Side-chain variants of a minibinder against Giardia eIF5A

The binder covers a surface of Giardia eukaryotic translation initiation factor 5A (eIF5A) built mainly from β-strands. Leucine, isoleucine and phenylalanine side chains form a nonpolar patch there, bordered by an acidic turn and by the end of a helix with its adjoining loop.

Target sequence: MSAAGEPMYPKQAGNLKKGDYIVMKDVFPCKVTEISTSKTGKHGHAKCSITAVDIFTGKKYEDSCPSSHNIMCPNVSRTDYLLINIDDEYAFYFDQNDAEQQVRLPLENEELVADLRAAFEAGDKTIMINIQRAMNTEGIVAFKTETNK

Starting design, a minibinder of 71 residues: SEEGVREFLKRLRNFVKRLKQIDKRMKETIERFESGEISAEEFLSKMSNYFKSIMSSAERLKNFLESILRQ

Predicted complex (target, then binder):
């Protein structure tokens, strides 16, 4: 089983489901979008056909392996932080100790970045950014604003 | 220059937004300390971090202003 602090842990391919996280190509944290198991595996072995997308870039990866095969799964975290500033490349936020940190804006997601900038420019609400972390990668995947209630 | 002043105004507005966010969090932290929710050590640590953030942002803004004034 995974040890505390491990970036990834093993799981049998036959136990994977749509929405699970797996490591593709040894380096890419991905989310399973399609999985099927075939009875046509040689010598009675079932095979899994897996389609997954990188949780940061959205690139699609496909793989096939025996259902008994262990595939590595990343530990994925998502945490909300107080946004305190944005520049052209970075968002600046308070971590859980209220120490200032920065994270690179997800510039490839033009809609998310434009919406975040617009919310910040309006300046009338508290903005919480959701930072996803997996393996050696982090990025903003969503945000929410304080309601008037 | 006019272009430099316009950029300074943008940076100044962003600094003010940063101060508004920090002010809100400082008030929340003060309330949590007064209610006994957080320790004196945690309270002082958070206050130190707020001041570090303010000072760093003000230094960057001051340096930009000085660069415009040298033109």
């Amino acid at each position: 089983m995974s040890a505390a602090g491990e970036p990834m842990y093993p799981k049998q391919a036959g136990n994977l489901k749509k929405g699970d996280y797996i490591v593709m190509k040894d380096v890419f944290p991905c989310k399973v979008t399609e999985i099927s198991t075939s009875k046509t595996g040689k010598h009675g072995h079932a095979k899994c056909s897996i389609t997954a997308v990188d949780i940061f870039t959205g690139k699609k990866y496909e793989d096939s392996c025996p259902s008994s095969h262990n595939i590595m799964c990343p530990n994925v975290s998502r945490t909300d932080y107080l946004l305190i500033n944005i520049d052209d490349e970075y968002a600046f936020y308070f971590d859980q100790n209220d120490a200032e940190q920065q994270v690179r804006l997800p510039l490839e997601n033009e809609e998310l970045v434009a919406d975040l900038r617009a919310a910040f420019e309006a300046g009338d609400k508290t903005i919480m950014i959701n930072i996803q972390r997996a393996m050696n990668t982090e990025g903003i995947v969503a945000f929410k604003t304080e309601t008037n209630k | 220059s006019e272009e430099g002043v316009r950029e300074f105004l943008k940076r100044l507005r962003n600094f003010v937004k940063r101060l508004k966010q920090i002010d809100k969090r400082m008030k929340e932290t003060i309330e949590r300390f007064e209610s006994g929710e957080i320790s004196a050590e945690e309270f002082l640590s958070k206050m130190s971090n707020y001041f570090k953030s303010i000072m760093s942002s003000a230094e960057r803004l001051k340096n930009f202003l000085e660069s415009i004034l040298r033109q």

Binder helix 1 lies across target Leu82 and Phe94 and reaches Phe120 and Glu121 on the target helix. Binder helix 2 meets the target between Phe94 and Glu100. All structures and effects described here are predictions from models, and none has been checked by experiment. Each variant is made from and compared with the best design so far, called the reference, which is initially the starting design.

(1) Asn49Leu replaces a helix 2 residue that hydrogen-bonds to the backbone of target Asn97 and rests against Asp98 and Ala99. Computed binding goes down sharply. The variant cannot be placed reliably on the target, so its contacts are unknown. Leucine is close to asparagine in size but has no polar group, which suggests that the bond to the target backbone matters.

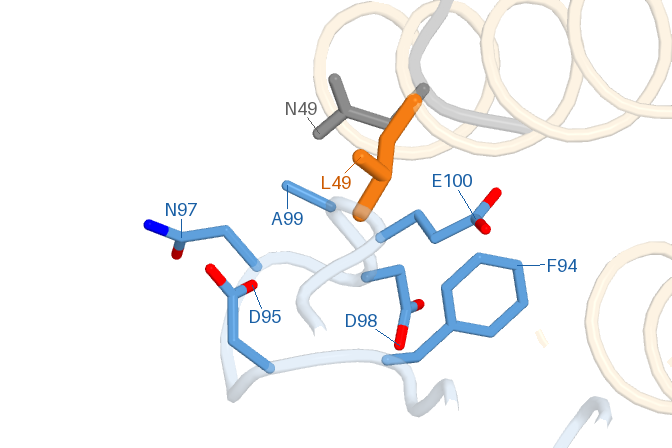
Asn49Leu laid onto the reference pose, with the old side chain in gray, the new one in orange, and target Phe94, Asn97, Asp98 and Ala99 among the residues in blue. Only one of the repeated predictions is pictured each time, with dashes for its possible hydrogen bonds; the discussion ignores those that don't recur across predictions.

(2) Lys46Ile alters a helix 2 lysine that lies against target Asp98, forms a salt bridge with it and hydrogen-bonds to the backbone of Gln96. Predicted affinity is lower. No dependable binding geometry emerges, but a short, branched hydrocarbon is probably a poor substitute for a long, polar-tipped chain beside this loop.

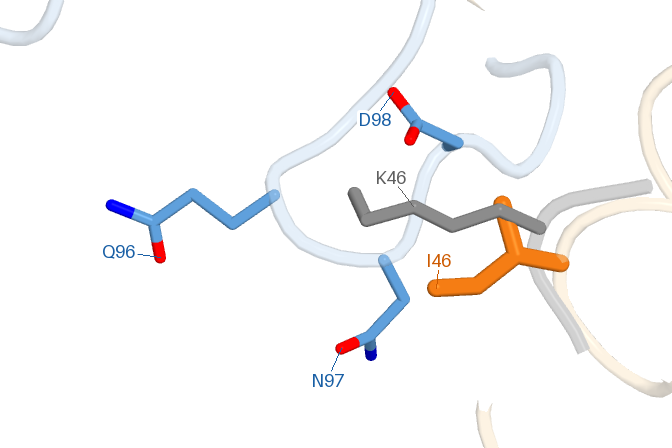
Lys46Ile beside target Gln96, Asn97 and Asp98.

(3) Lys17Ser is combined with Lys46Gln. On helix 1, Lys17 touches target Phe120 and Glu121, bonds to their backbone and pairs with the Glu121 carboxylate, while Lys46 holds target Gln96 and Asp98. The pair is disfavored by the calculation. The modelled complex is uncertain, and either the short reach of serine or the change at position 46 could be responsible.

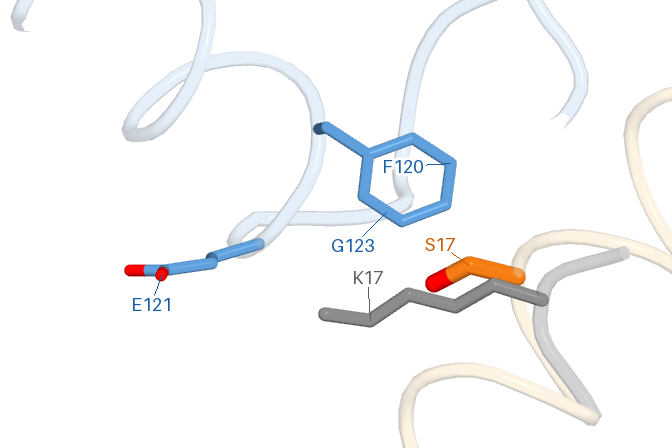
Lys17Ser with target Phe120, Glu121 and Gly123.

(4) Lys24Phe and Tyr50Thr change one residue on each helix. Lys24 hydrogen-bonds to target Thr126 and forms a salt bridge with Glu146, while Tyr50 lies against target Phe94 and Asp98 and hydrogen-bonds to the latter. Computed binding goes up substantially, and this variant becomes the reference, with both mutations carried forward. Phe24 now rests on target Thr126, and Thr50 keeps only the contact with Phe94. Binder Gln21 gains contacts with target Leu83 and Ile84 and a bond to the Ile127 backbone, although binder Lys46 loses its salt bridge. A smaller residue at 50 and a nonpolar face at 24 may let helix 1 settle closer to the strands, but their contributions cannot be separated.

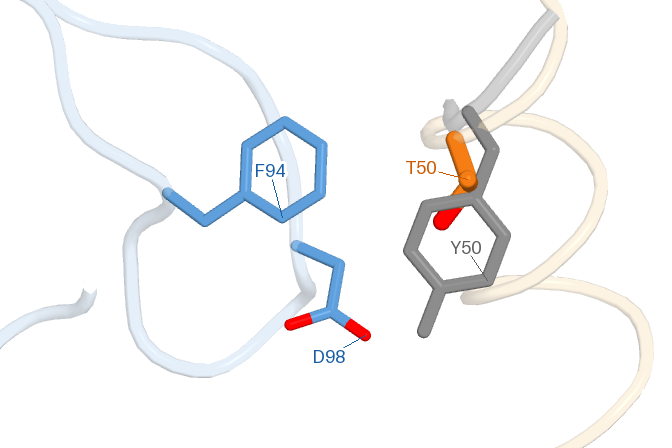
Tyr50Thr next to target Phe94 and Asp98.

(5) Gln21Met exchanges a helix 1 residue that touches target Leu82, Leu83 and Ile84 and hydrogen-bonds to the backbone of Lys125 and Ile127. The variant has lower predicted affinity than the new reference. Methionine contacts target Leu82, Ile84 and Thr126 but makes neither hydrogen bond, and binder Arg18 loses its contact with Ile84. Nonpolar packing apparently does not make up for an amide that satisfies the target's backbone groups.

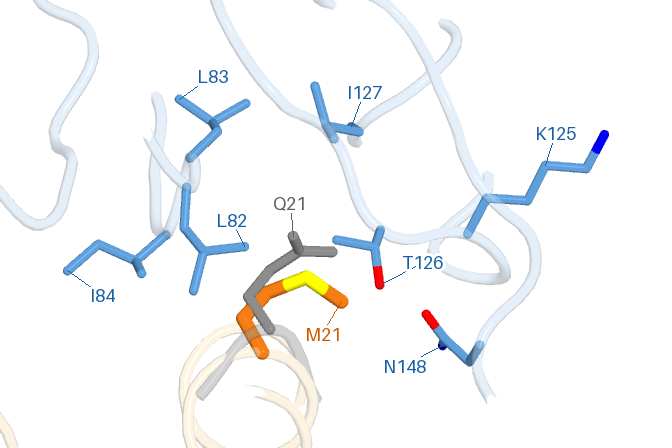
Gln21Met among target Leu82, Leu83, Ile84, Lys125, Thr126 and Ile127.

(6) Phe24Ala removes the ring that rests on target Thr126, and Asn49Asp changes the amide that bonds to the backbone of target Asn97 and touches Ala99. The calculation strongly disfavors the combination and yields no trustworthy placement. Aspartate cannot donate a side-chain hydrogen bond and would put a negative charge near target Asp98, while alanine offers little packing surface. Either could contribute.

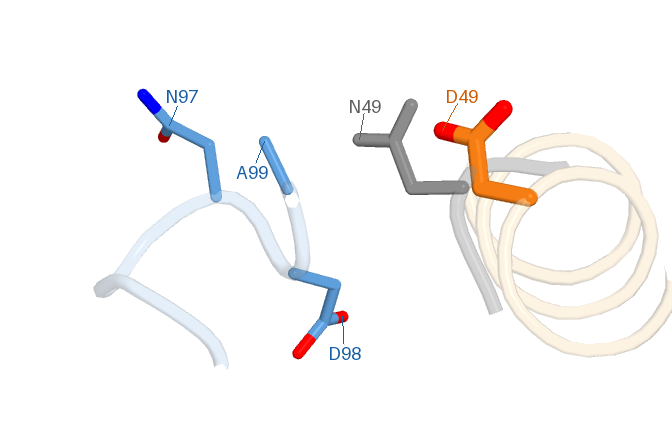
Asn49Asp at target Asn97, Asp98 and Ala99.

(7) Lys20Arg and Arg25Leu both lie on helix 1. Lys20 only grazes target Gly123, whereas Arg25 lies against target Leu82 and Asp98 and forms a salt bridge with the aspartate. Predicted affinity is much lower. The new contacts cannot be assigned with confidence. Loss of the salt bridge is a plausible cause, though the two mutations are not examined separately.

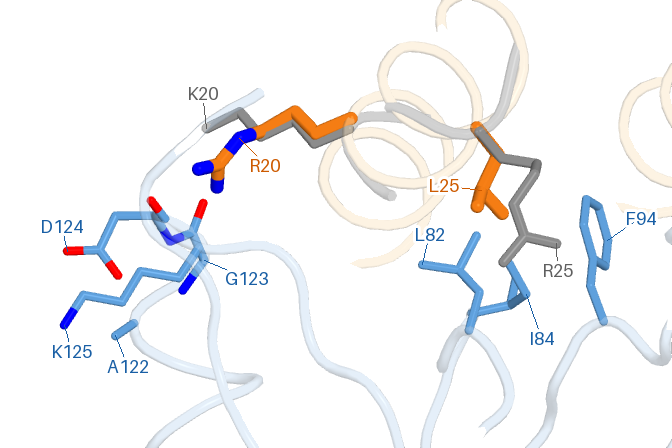
Arg25Leu and Lys20Arg laid onto the reference pose, near target Leu82, Ile84, Phe94 and Gly123.

(8) Ile22Tyr enlarges a helix 1 residue that sits against target Phe94. Computed binding drops steeply. The tyrosine keeps that contact, reaches target Ile84 and hydrogen-bonds to Glu100, and binder Phe24 and Arg25 also gain contacts. However, binder Gln21 loses its packing with target Leu82 and Leu83, as does Lys17 with Glu121. The bulky ring probably shifts helix 1, so the added contacts come at the expense of the existing fit.

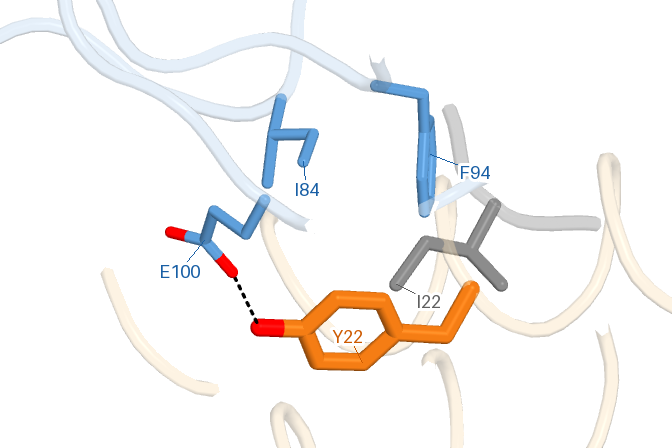
Ile22Tyr with target Ile84, Phe94 and Glu100.

(9) Arg18Leu is paired with Lys20Glu on helix 1. Arg18 contacts target Ile84 and forms a salt bridge with Glu100, and Lys20 lies just within reach of target Gly123. This variant is heavily disfavored by the calculation, and its position on the target is unresolved. The mutations remove a salt-bridge partner and make the binder more negative near an acidic surface, which may explain their joint effect.

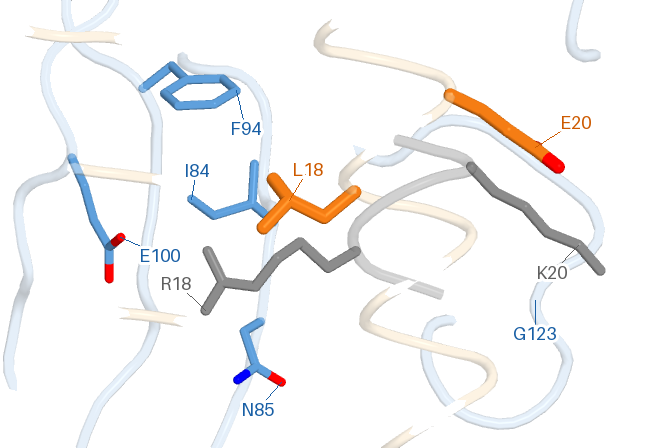
Arg18Leu and Lys20Glu with target Ile84, Asn85, Phe94, Glu100 and Gly123.

(10) Lys20Thr changes only the lysine that skims target Gly123. Predicted affinity is essentially unchanged, and the reference is retained. Threonine makes the same marginal contact, while binder Phe24 picks up target Lys125 and Asn148. Position 20 seems not to need its charge, which hints that the arginine mutations matter more in variants 7 and 9, although those place different residues at 20.

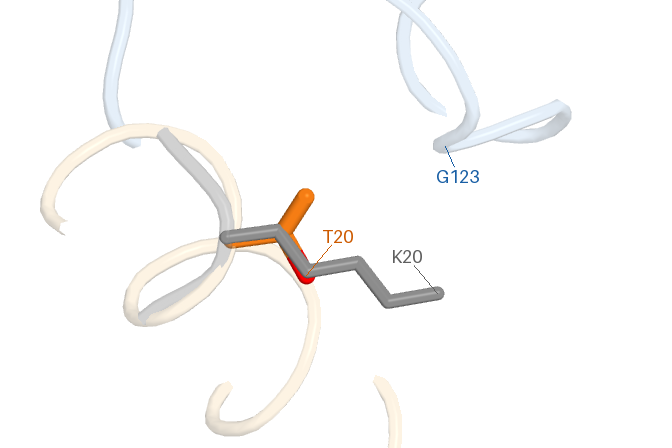
Lys20Thr beside target Gly123.

(11) Arg18Ala and Gln21Asp shorten two helix 1 side chains. Arg18 engages target Ile84 and Glu100, and Gln21 spans target Leu82 to Ile84 and bonds to the backbone of Lys125 and Ile127. Computed binding goes down by a wide margin. Ala18 scarcely reaches Ile84, and Asp21 retains only Leu82. Binder Arg60 now pairs with target Glu100, but binder Lys17 moves from Glu121 toward the following loop and Phe24 leaves target Thr126. The likely cause is the combined loss of packing and polar anchors, for which the substitute salt bridge does not compensate.

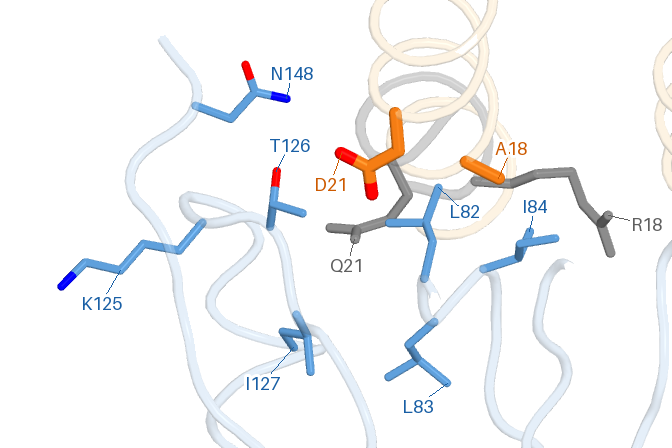
Gln21Asp and Arg18Ala with target Leu82, Leu83, Ile84, Lys125, Thr126 and Ile127.

(12) Ile22Leu swaps the binder residue resting on target Phe94 for its isomer. Predicted affinity is far lower. With no well-defined complex, contacts cannot explain the result. Taken with variant 8, it suggests that this site depends on the β-branched shape of isoleucine as well as its nonpolar character.

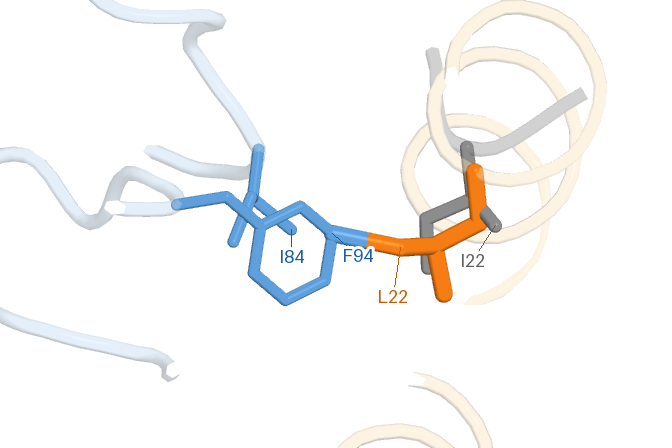
Ile22Leu next to target Ile84 and Phe94.

(13) Phe24Leu and Arg25Phe alter neighbors on helix 1, the first touching target Thr126 and the second touching Leu82 and pairing with Asp98. The calculation disfavors this variant strongly. Leu24 moves to target Lys125 and Asn148, and Phe25 lies against target Leu82 and Phe94 with no salt bridge. Binder Asn14 gains hydrogen bonds to target Asn85 and the Ile86 backbone, but Gln21 loses Leu82, Leu83 and its bond to Ile127. As in variant 7, a nonpolar residue may be unable to stand in for Arg25, though a second mutation again clouds the comparison.

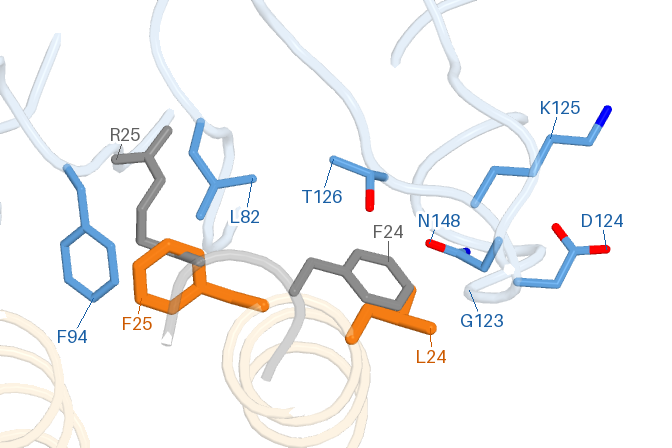
Arg25Phe and Phe24Leu with target Leu82, Phe94, Lys125, Thr126 and Asn148.

(14) Ser53Ile replaces a small helix 2 residue that touches target Phe94 and Glu100 and hydrogen-bonds to the glutamate. Computed binding falls markedly. Isoleucine contacts target Ile84, Phe94 and Glu100 but offers no hydroxyl. Despite some new contacts along helix 1, binder Arg18 loses its salt bridge to Glu100 and Thr50 loses target Phe94. The larger side chain probably crowds the carboxylate and deprives it of polar partners.

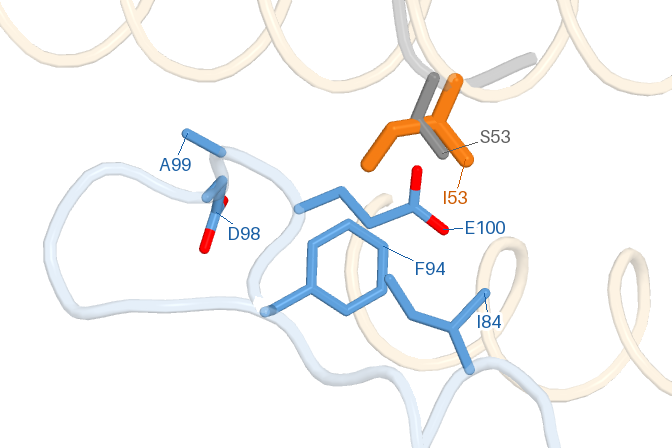
Ser53Ile among target Ile84, Phe94, Asp98, Ala99 and Glu100.

(15) Lys17Asn shortens the helix 1 lysine that, in the reference, lies against target Phe120 and Glu121 and forms a salt bridge with the latter. Predicted affinity is higher, and the variant becomes the reference. Asn17 gives up Glu121 but stays against Phe120 and hydrogen-bonds to its backbone. Binder Lys20 gains a bond to the backbone of target Gly123, while Gln21 loses contact with Ile84. A compact amide may suit this helix end better than a flexible lysine, whose salt bridge could be worth little if exposed to water.

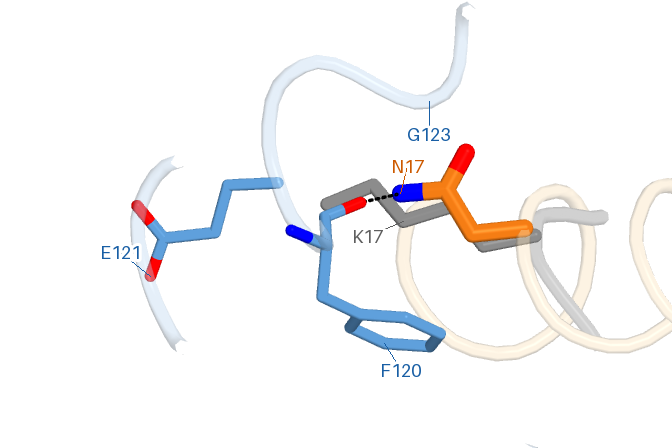
Lys17Asn with target Phe120, Glu121 and Gly123.

(16) Lys10Arg changes a helix 1 residue with no persistent target contact, and Thr50Asn changes the helix 2 residue that rests on target Phe94. Computed binding goes down greatly, so the reference stands. The calculation gives no reliable arrangement of the two proteins. Replacing threonine's methyl-bearing side chain with an amide beside an aromatic ring is the more obvious liability, but an effect of Arg10 cannot be excluded.

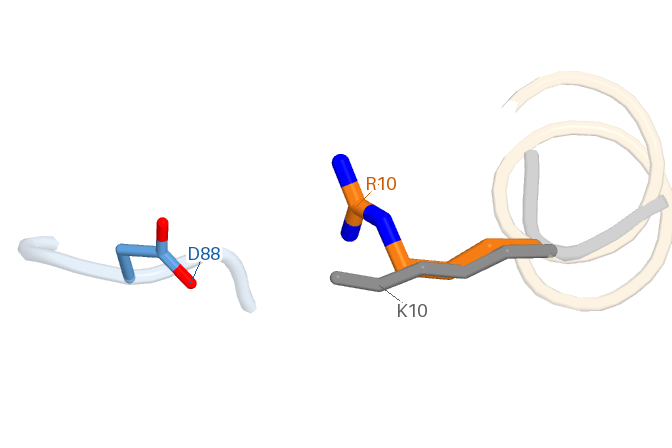
Lys10Arg laid onto the reference pose, with target Asp88.

The best design overall is variant 15, which carries Lys17Asn, Lys24Phe and Tyr50Thr. Its predicted affinity is much higher than that of the starting design, and its interface is modelled with confidence.

Final sequence: SEEGVREFLKRLRNFVNRLKQIDFRMKETIERFESGEISAEEFLSKMSNTFKSIMSSAERLKNFLESILRQ

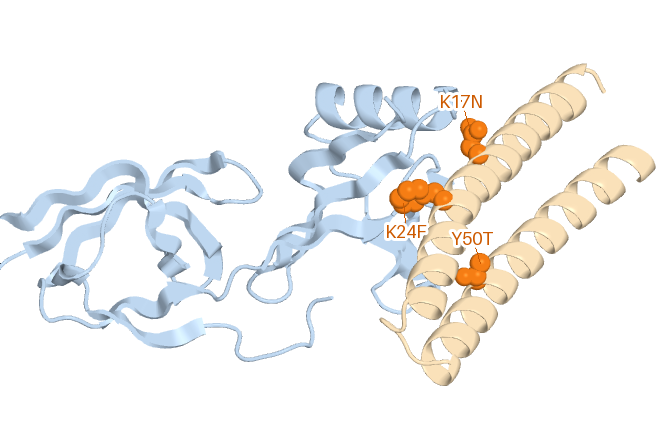
The whole final complex, with the target in pale blue, the binder in pale orange and the side chains that differ from the start as orange spheres.

The predictions favor a binder that fits closely over the nonpolar patch around target Phe94 and places hydrogen bonds around it. On the patch, they prefer isoleucine at binder position 22 and threonine at 50, the latter introduced together with phenylalanine at 24 against target Thr126. Binder amides suit the accessible target backbone: Asn17 at Phe120, Gln21 at Lys125 and Ile127, and Asn49 at Asn97. At the acidic edge, binder Lys46 meets target Gln96 and Asp98, and the small Ser53 bonds to Glu100. Binder Arg18 and Arg25 pair with target Glu100 and Asp98, respectively, though the evidence for both arginines comes only from double mutations. Position 20 tolerates threonine, at least alongside Lys17.

The calculations disfavor hydrophobic replacements at binder positions 21, 46, 49 and 53, a larger or differently branched residue at 22, and each combination that adds an acidic side chain to this face. Extra contacts bring no predicted benefit in the variants where Gln21 loses its seat on target Leu82 and Leu83.